# Antibody Fv substitutions against an ascorbate-specific PTS EIIA component

The starting design was an antibody Fv that sat across helices and loops of the ascorbate-specific PTS system EIIA component from Coriobacteriia. All structures and binding effects described here were computed, and none were measured.

Target: MLKDLLTTDLVSIGAHAEDWREAVRVAGGLLERAGKCDSSYTDAMIASVEKFGPYMVLEEGIAMPHAQSDGNVSEPGICVVTLAEPVKFGHEEFDPVRVLIGICAPDPKAHLAALSELSVIFECEDVVDRLCACKSAEEVLATIEALL

Starting design: VH: DVQLQESGPSLVKPSQTLSLTCSVTGDSIGFYSWSWIRKFPGNRLEYMGFVYFFGVGLYNPSLKSRISITRDTSKNQYYLDLNSVTTEDTATYYCANLTRSYWGQGTLVTVSA VL: DIVLTQSPATLSVTPGNSVSLSCRASQSVRNRLHWYQQKSHESPRLLIKYASKLESGIPSRFSGSGSGTDFTLSINSVETEDFGMYFCQQLGFLFATFGGGTKLEIK

The two are predicted to dock like this:
């Protein structure tokens, strides 16, 4: 399960980002430093939003950075970022974003499976407030596990 | 302006494969999800499935063994194949992008001997 | 599986009167409930998105309300062009579900 892939080194609490690009780079950076993908995957996520709009904003206050993995993802990965200040992605309904849950997978079917597994989190009404109240990566992991 | 247009046969015999094309103008099918929906006689709508921008199709479980939704981004078209049709598959078929609220005009397909 | 139940199945109304159409979900869909109008030989037309947001270009006599499992489409002062089928639709993360529809017809 994707929740078993989330470790404390894949969590960033109170991250600072001036815009949505910087926010996506924080999430992508966690996955890159953990060896899950290279920087071209993060670049792909940003390029896709620039081209097609804020598709990764899936619920009020939550973005789930993801893109087609075109050979730049070696392992499945999940990361969680809570933002110090909300960031606008340009989504007409769900802005501003306070939490990013980034994912990567080596192939498109694994990406869709990961999105499906995480949908429970996006349906929880108070998930943003709960995650933003976390004071440690361990609290984030416990919160995610309880929701899955 | 974005337009979706269904094309294909209006009459298909039982046991054959129903094949439809959706041609999209004004937007790229290389992004978002692109769906097929059908309306039966009696006005019931059924969501059949979609192709995601990665090119992977996901389908209504009731159709899973018979349905395939694929795309060709170079032609800006996506396709429905429904195998082993019966008279119960007689419906008006729509292509659509539900997140952007785009719908085709619909094409009536009748399945009869 | 999420089931959307619309009521009534048919609603007869004199133009100028107001009506309310109901949609009930078998489980919470939060605000991810949309309303469509479909006239004979036409494609579905989006009226209301996210339970209560009027789509651009739709007359203000249409409005939506509700959240969770119970939703209402209201039409204030029905006009003759409003007759036809009305569908509620939930758009989940991966799949959509449609209600059975309400036919709005002239009394």
């Amino acid at each position: 399960m994707l929740k078993d892939l989330l470790t404390t080194d894949l969590v960033s609490i109170g991250a600072h980002a001036e815009d949505w690009r910087e926010a996506v780079r924080v999430a992508g950076g966690l996955l890159e430093r953990a060896g899950k993908c290279d920087s071209s995957y993060t670049d792909a996520m940003i390029a896709s939003v620039e081209k097609f709009g804020p598709y990764m904003v899936l619920e009020e206050g939550i973005a789930m950075p993801h893109a087609q993995s075109d050979g730049n993802v070696s392992e499945p990965g999940i990361c969680v970022v809570t933002l110090a200040e909300p960031v606008k992605f340009g989504h007409e309904e769900f802005d501003p974003v306070r939490v990013l849950i980034g994912i990567c997978a080596p192939d498109p079917k694994a990406h869709l499976a990961a999105l499906s597994e995480l949908s429970v989190i996006f349906e929880c009404e108070d998930v943003v407030d709960r995650l933003c109240a976390c004071k440690s990566a361990e609290e984030v992991l416990a919160t995610i596990e309880a929701l899955l | 302006d974005v337009q979706l247009q269904e094309s294909g046969p209006s009459l298909v015999k039982p046991s054959q494969t129903l094949s439809l094309t959706c041609s999209v103008t004004g937007d790229s099918i290389g992004f978002y999800s692109w769906s097929w929906i059908r309306k039966f006689p009696g006005n019931r709508l059924e969501y059949m499935g979609f192709v995601y921008f990665f090119g992977v199709g996901l389908y209504n479980p009731s159709l899973k063994s018979r349905i395939s939704i694929t795309r060709d981004t170079s032609k800006n078209q996506y396709y429905l194949d429904l195998n082993s049709v019966t008279t119960e598959d007689t419906a008006t078929y729509y292509c659509a992008n539900l997140t952007r609220s785009y719908w085709g005009q619909g094409t009536l397909v009748t399945v009869s001997a | 599986d999420i089931v959307l139940t619309q009521s009534p199945a048919t609603l007869s109304v004199t133009p100028g009167n107001s009506v309310s159409l109901s949609c009930r979900a078998s489980q919470s869909v939060r605000n991810r409930l949309h309303w469509y109008q479909q006239k004979s030989h036409e494609s579905p037309r989006l009226l209301i998105k996210y339970a209560s947001k009027l789509e651009s270009g739709i007359p203000s006599r249409f409005s939506g309300s509700g959240s969770g499992t119970d939703f209402t489409l209201s039409i204030n002062s029905v006009e003759t062009e409003d007759f036809g089928m009305y569908f509620c639709q939930q758009l989940g993360f991966l799949f959509a579900t449609f209600g059975g529809g309400t036919k709005l017809e002239i009394k």

Numbering runs sequentially along each chain. Heavy-chain CDR-H1 lay against target Ser48, Phe52 and Tyr55, while CDR-H2 reached from target Tyr55 and His66 to Pro108 and Leu112. Light-chain CDR-L1 and CDR-L2 faced target Glu59, Glu93 and Phe94, and light-chain Phe93 rested on a largely hydrophobic patch around target Met64 and Phe122.

## Light-chain Y50R

Tyr50, in CDR-L2, packed against target Glu93 and Phe94. With arginine there, predicted affinity was about the same, and the starting design was retained.

Arg50 formed a salt bridge with target Glu60 and still touched Glu93. However, it and light-chain Arg32 both lost target Phe94, and light-chain Lys53 lost its salt bridge. These losses probably offset the new charge pair.

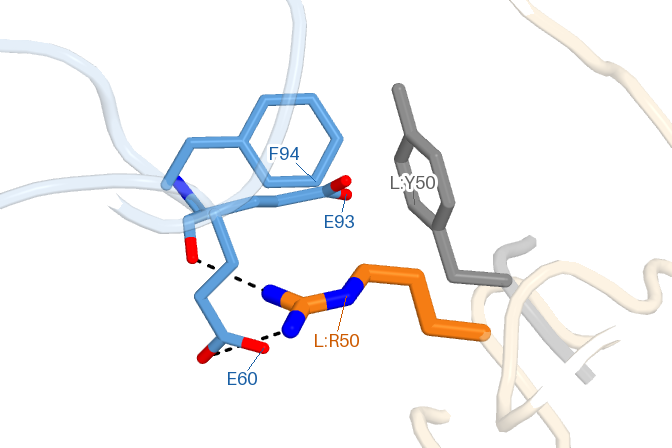
Light-chain Y50R near target Glu60, Glu93 and Phe94, with the old side chain gray, the new one orange and target residues blue. Each close-up shows one of several predicted models, with close polar atoms joined by dashes; only those that persist from model to model count as bonds in the text.

## Light-chain N31R

Asn31, in CDR-L1, hydrogen-bonded to target Glu93. Its substitution by arginine was computed to be favorable, and this variant became the best design so far.

The hydrogen bond became a salt bridge, and neighboring light-chain Arg32 gained packing against target Glu59. A long, positive side chain plausibly suited this acidic surface better than a short, neutral amide.

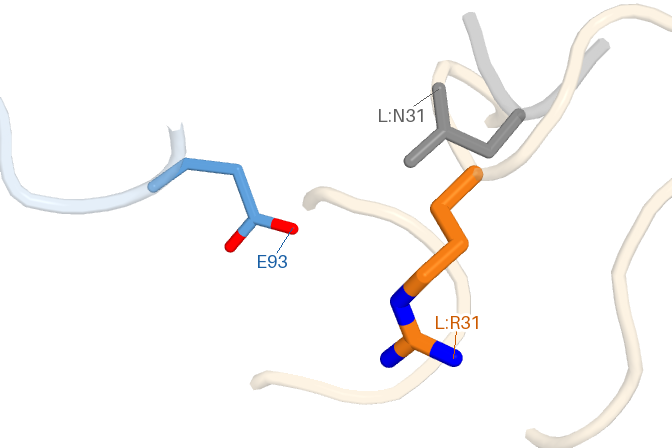
Light-chain N31R beside target Glu93.

## Light-chain R30Y

Arg30, also in CDR-L1, formed a salt bridge with target Glu59, hydrogen-bonded to the Cys124 backbone and packed on Glu125. The modelled interface deteriorated with tyrosine, so arginine stayed.

Tyr30 lay along target residues Glu123 to Glu125 and made backbone hydrogen bonds there, but lost Glu59. Among so many carboxylates, these neutral contacts apparently could not replace the positive charge.

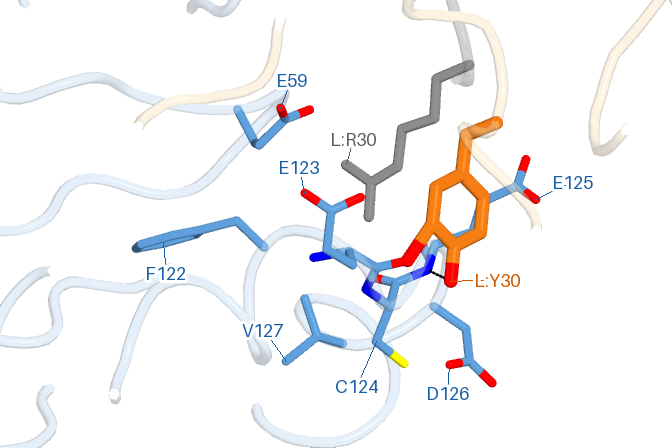
Light-chain R30Y with target Glu59 and the stretch from Phe122 to Val127.

## Heavy-chain V56F

Val56, in CDR-H2, packed against target Pro108 and Leu112. Phenylalanine left predicted affinity essentially unchanged and was not carried forward.

The ring touched the same residues as valine, while light-chain Arg30 gained packing on target Glu59. The site seemed to accommodate extra bulk without offering it new partners.

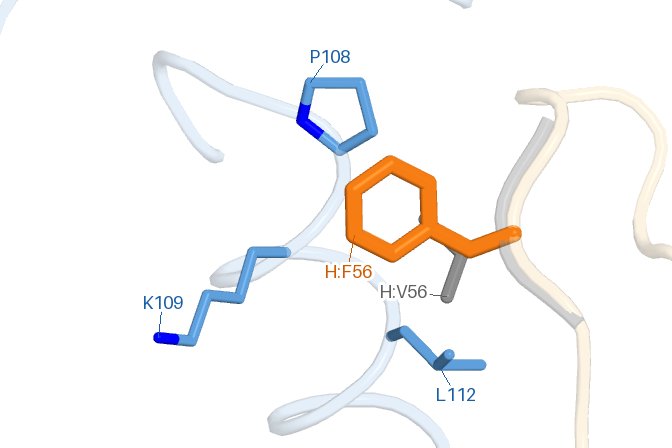
Heavy-chain V56F near target Pro108, Lys109 and Leu112.

## Light-chain F93Y

Phe93, in CDR-L3, packed against target Leu58, Met64, Leu115, Ser119 and Phe122. Substituting tyrosine was computed to be neutral, and the best design so far kept phenylalanine.

Tyr93 preserved most of the packing and hydrogen-bonded to target Glu59, but no longer touched Met64. The hydroxyl may have traded a hydrophobic contact for a polar one of similar value.

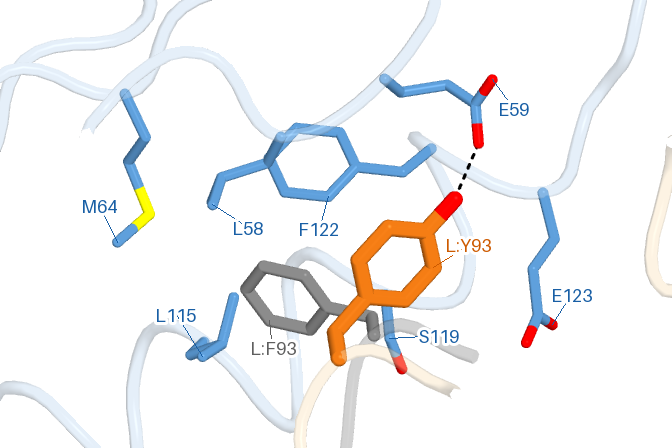
Light-chain F93Y among target Leu58, Glu59, Met64, Leu115, Ser119, Phe122 and Glu123.

## Light-chain K53N

Lys53, in CDR-L2, formed a salt bridge with target Glu93 and a hydrogen bond to the Glu92 backbone. The modelled interface held steady with asparagine, which was not adopted.

Asn53 still hydrogen-bonded to target Glu93. Because light-chain Arg31 also paired with that glutamate, the charge at position 53 may have been dispensable.

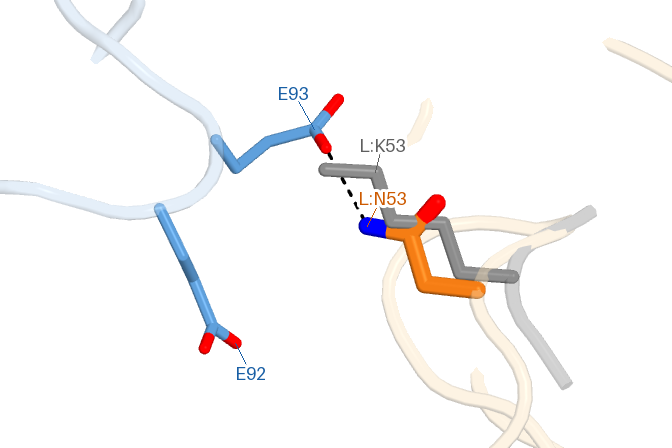
Light-chain K53N beside target Glu92 and Glu93.

## Heavy-chain F31H

Phe31, in CDR-H1, packed against target Ser48, Phe52 and Tyr55. Predicted affinity barely moved with histidine, and phenylalanine remained.

His31 touched only target Phe52. The smaller, more polar ring may have preserved the most useful contact, with the others contributing little.

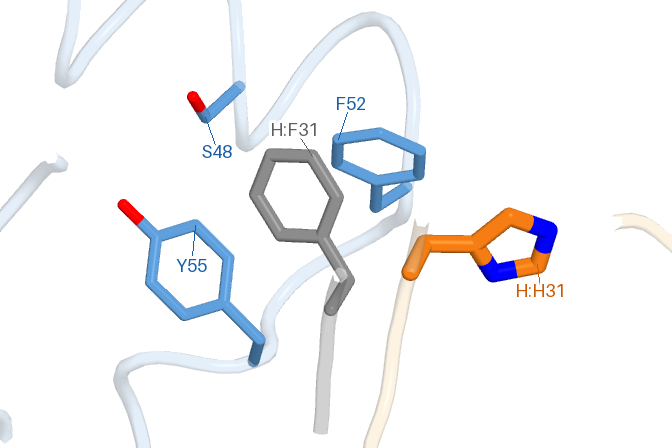
Heavy-chain F31H near target Ser48, Phe52 and Tyr55.

## Light-chain K49P and F93Y

Framework Lys49 formed a salt bridge with target Glu92, and Phe93 occupied the patch around target Met64 and Phe122. Together, the substitutions were computed to be unfavorable, and neither was kept.

Pro49 made no consistent target contact, although light-chain Lys53 took over the salt bridge to target Glu92. Tyr93 again gained target Glu59 and lost Met64. Since F93Y alone had been neutral, proline was the likelier cause: it removed a charge and could have distorted the backbone leading into CDR-L2.

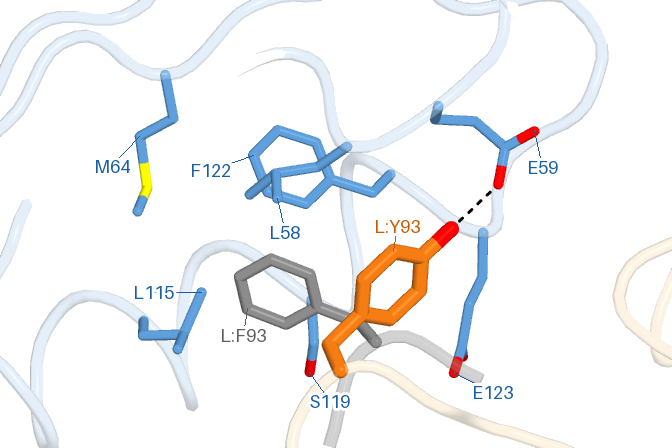
Light-chain F93Y in this variant, with target Leu58, Glu59, Met64, Leu115, Ser119, Phe122 and Glu123.

## Heavy-chain F53Q

Phe53, in CDR-H2, packed against target His66, Ala67 and Gln68 in the best design so far. Glutamine brought no appreciable change in predicted affinity and was set aside.

Gln53 only grazed target Tyr55, His66 and Gln68, and heavy-chain Phe31 lost target Ser48. The contacts did not explain why losing this packing cost so little.

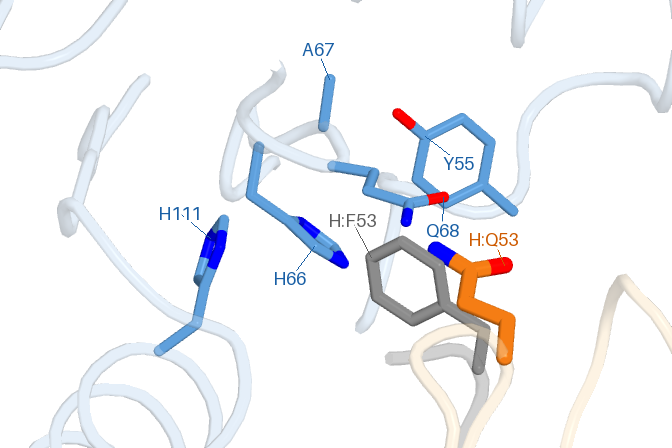
Heavy-chain F53Q near target Tyr55, His66, Ala67, Gln68 and His111.

## Light-chain R31G and Y50N

Arg31 formed a salt bridge with target Glu93, while Tyr50 packed on target Glu93 and Phe94. Predicted affinity was lower after both were replaced, so the variant was dropped.

Neither Gly31 nor Asn50 held a lasting contact with the target. Shortening both side chains probably loosened the light chain's hold on this loop, though their separate effects could not be resolved.

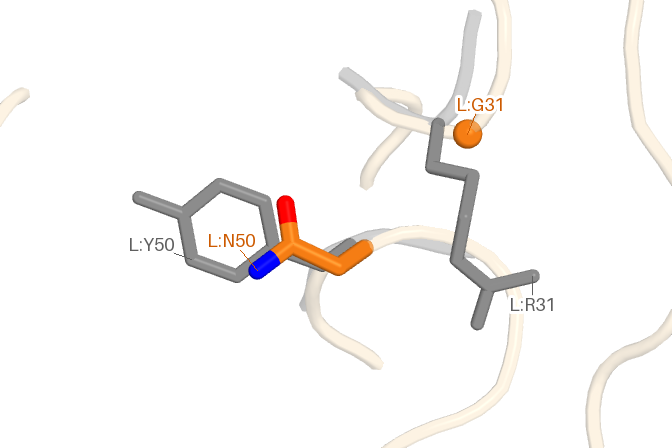
Light-chain R31G and Y50N, with the old binder overlaid on the new pose and no target residue close enough to draw.

## Heavy-chain V56A

Val56 still rested against target Pro108 and Leu112. With alanine, the modelled interface improved greatly, and this variant became the best design so far.

Ala56 kept both contacts, and its heavy-chain neighbors gained others: Tyr52 hydrogen-bonded to the target Pro108 backbone, Phe53 reached target Met64, and Phe54 reached target Cys104. Light-chain Phe93 lost target Leu115. The small side chain may have let CDR-H2 settle more closely. As phenylalanine had been no worse than valine, size alone was an incomplete explanation, and valine's branching near the backbone may also have mattered.

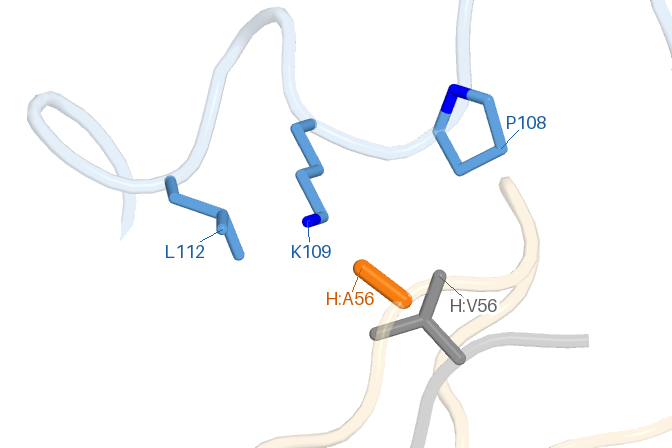
Heavy-chain V56A near target Pro108, Lys109 and Leu112.

## Light-chain K53R

Lys53 formed a salt bridge with target Glu93. The change to arginine was computed to be neither favorable nor unfavorable, and lysine stayed.

Arg53 made the same salt bridge, while a backbone hydrogen bond from light-chain Arg30 shifted from target Glu125 to Phe122. Together with K53N, this suggested that several polar side chains could serve at position 53.

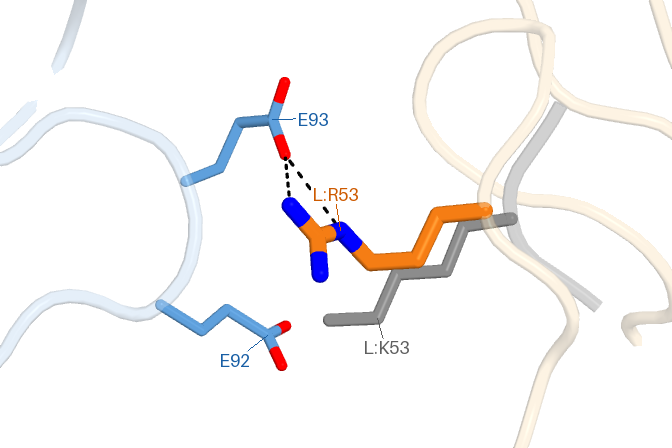
Light-chain K53R beside target Glu92 and Glu93.

## Heavy-chain F31D and light-chain F93I

Heavy-chain Phe31 lay on target Ser48, Phe52 and Tyr55. Light-chain Phe93 now packed against target Leu58, Met64, Leu118, Ser119, Phe122 and Glu123, with a backbone hydrogen bond to Glu123. The modelled interface deteriorated under this pair of substitutions, and both were discarded.

Asp31 touched only target Phe52, and Ile93 kept only target Leu58, Ser119 and Phe122. Heavy-chain Tyr52 and Phe53 also lost the contacts gained with V56A. Reduced packing was a likely cause, but this variant alone could not apportion it between the sites.

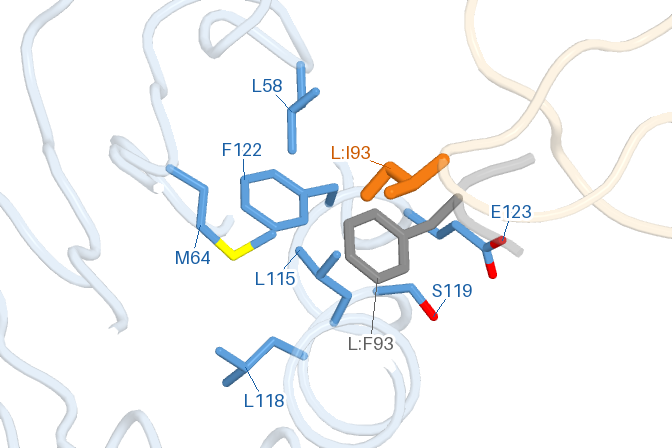
Light-chain F93I in this variant, with target Leu58, Met64, Leu115, Leu118, Ser119, Phe122 and Glu123.

## Light-chain F93I

Here only Phe93, in the patch bounded by target Leu58, Met64 and Phe122, was replaced. Isoleucine gave lower predicted affinity and was not kept.

Ile93 gained target Leu115 but lost Met64, Leu118 and Glu123, and several heavy-chain contacts rearranged. Given that tyrosine had been tolerated, the patch appeared to prefer a broad aromatic ring to a branched aliphatic group. F93I could therefore account for the preceding result, leaving the effect of F31D unknown.

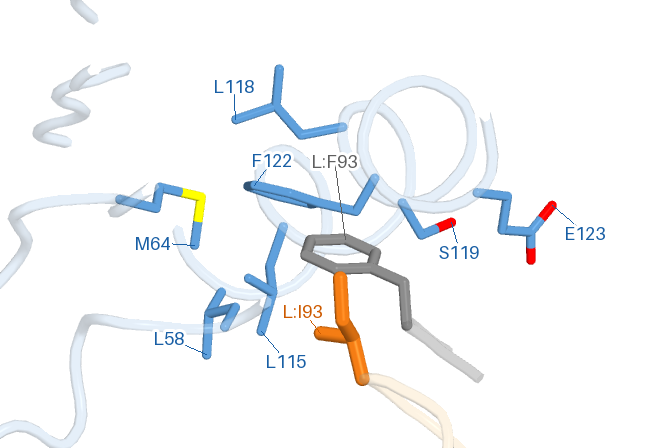
Light-chain F93I among target Leu58, Met64, Leu115, Leu118, Ser119, Phe122 and Glu123.

## Heavy-chain G30D and light-chain R32H

Heavy-chain Gly30, in CDR-H1, hydrogen-bonded through its backbone to target Gln68. Light-chain Arg32, in CDR-L1, formed a salt bridge with target Glu59. Predicted affinity was higher with both substitutions, and they were carried forward.

Asp30 kept the backbone hydrogen bond and added packing on target Gln68. His32 hydrogen-bonded to target Glu59 and packed against it. With light-chain Arg30 still supplying a salt bridge there, a compact polar ring may have sufficed. Neither substitution was tried alone, so the gain could not be assigned to either.

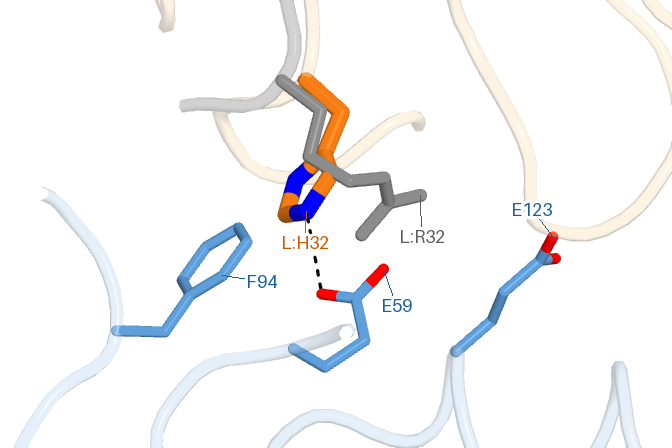
Light-chain R32H near target Glu59, Phe94 and Glu123.

## The final design and what the target favors

The best design overall carried heavy-chain G30D and V56A with light-chain N31R and R32H. Its predicted affinity was much higher than that of the starting design, and its interface was modelled with confidence.

Final design: VH: DVQLQESGPSLVKPSQTLSLTCSVTGDSIDFYSWSWIRKFPGNRLEYMGFVYFFGAGLYNPSLKSRISITRDTSKNQYYLDLNSVTTEDTATYYCANLTRSYWGQGTLVTVSA VL: DIVLTQSPATLSVTPGNSVSLSCRASQSVRRHLHWYQQKSHESPRLLIKYASKLESGIPSRFSGSGSGTDFTLSINSVETEDFGMYFCQQLGFLFATFGGGTKLEIK

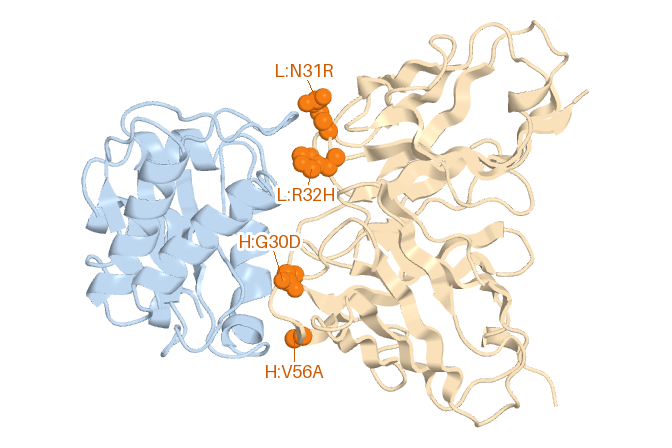
The final complex, with the target pale blue, the binder pale orange and side chains that differ from the start as orange spheres.

On the heavy chain, the predictions favored alanine at position 56, against target Pro108 and Leu112. Beside it, Tyr52, Phe53 and Phe54 covered the target surface around Met64, His66, Cys104 and Leu115, although position 53 had tolerated glutamine before V56A. Position 31 accepted either phenylalanine or histidine against target Phe52.

On the light chain, they favored an aromatic ring at position 93 for the patch around target Phe122, and arginine at position 30 for target Glu59. Arginine was also favored at position 31, although in the final model light-chain Lys49 and Lys53 made the salt bridges to target Glu93 instead. Position 53 accepted each polar residue tried, and position 50 either tyrosine or arginine. Light-chain His32 and heavy-chain Asp30 were supported only as a pair.

The predictions argued against tyrosine at light-chain position 30, isoleucine at 93, shortening 31 and 50 together, and probably proline at 49. Overall, they favored a closely seated CDR-H2, an aromatic anchor in CDR-L3, and positive or hydrogen-bonding side chains facing the target's acidic loops.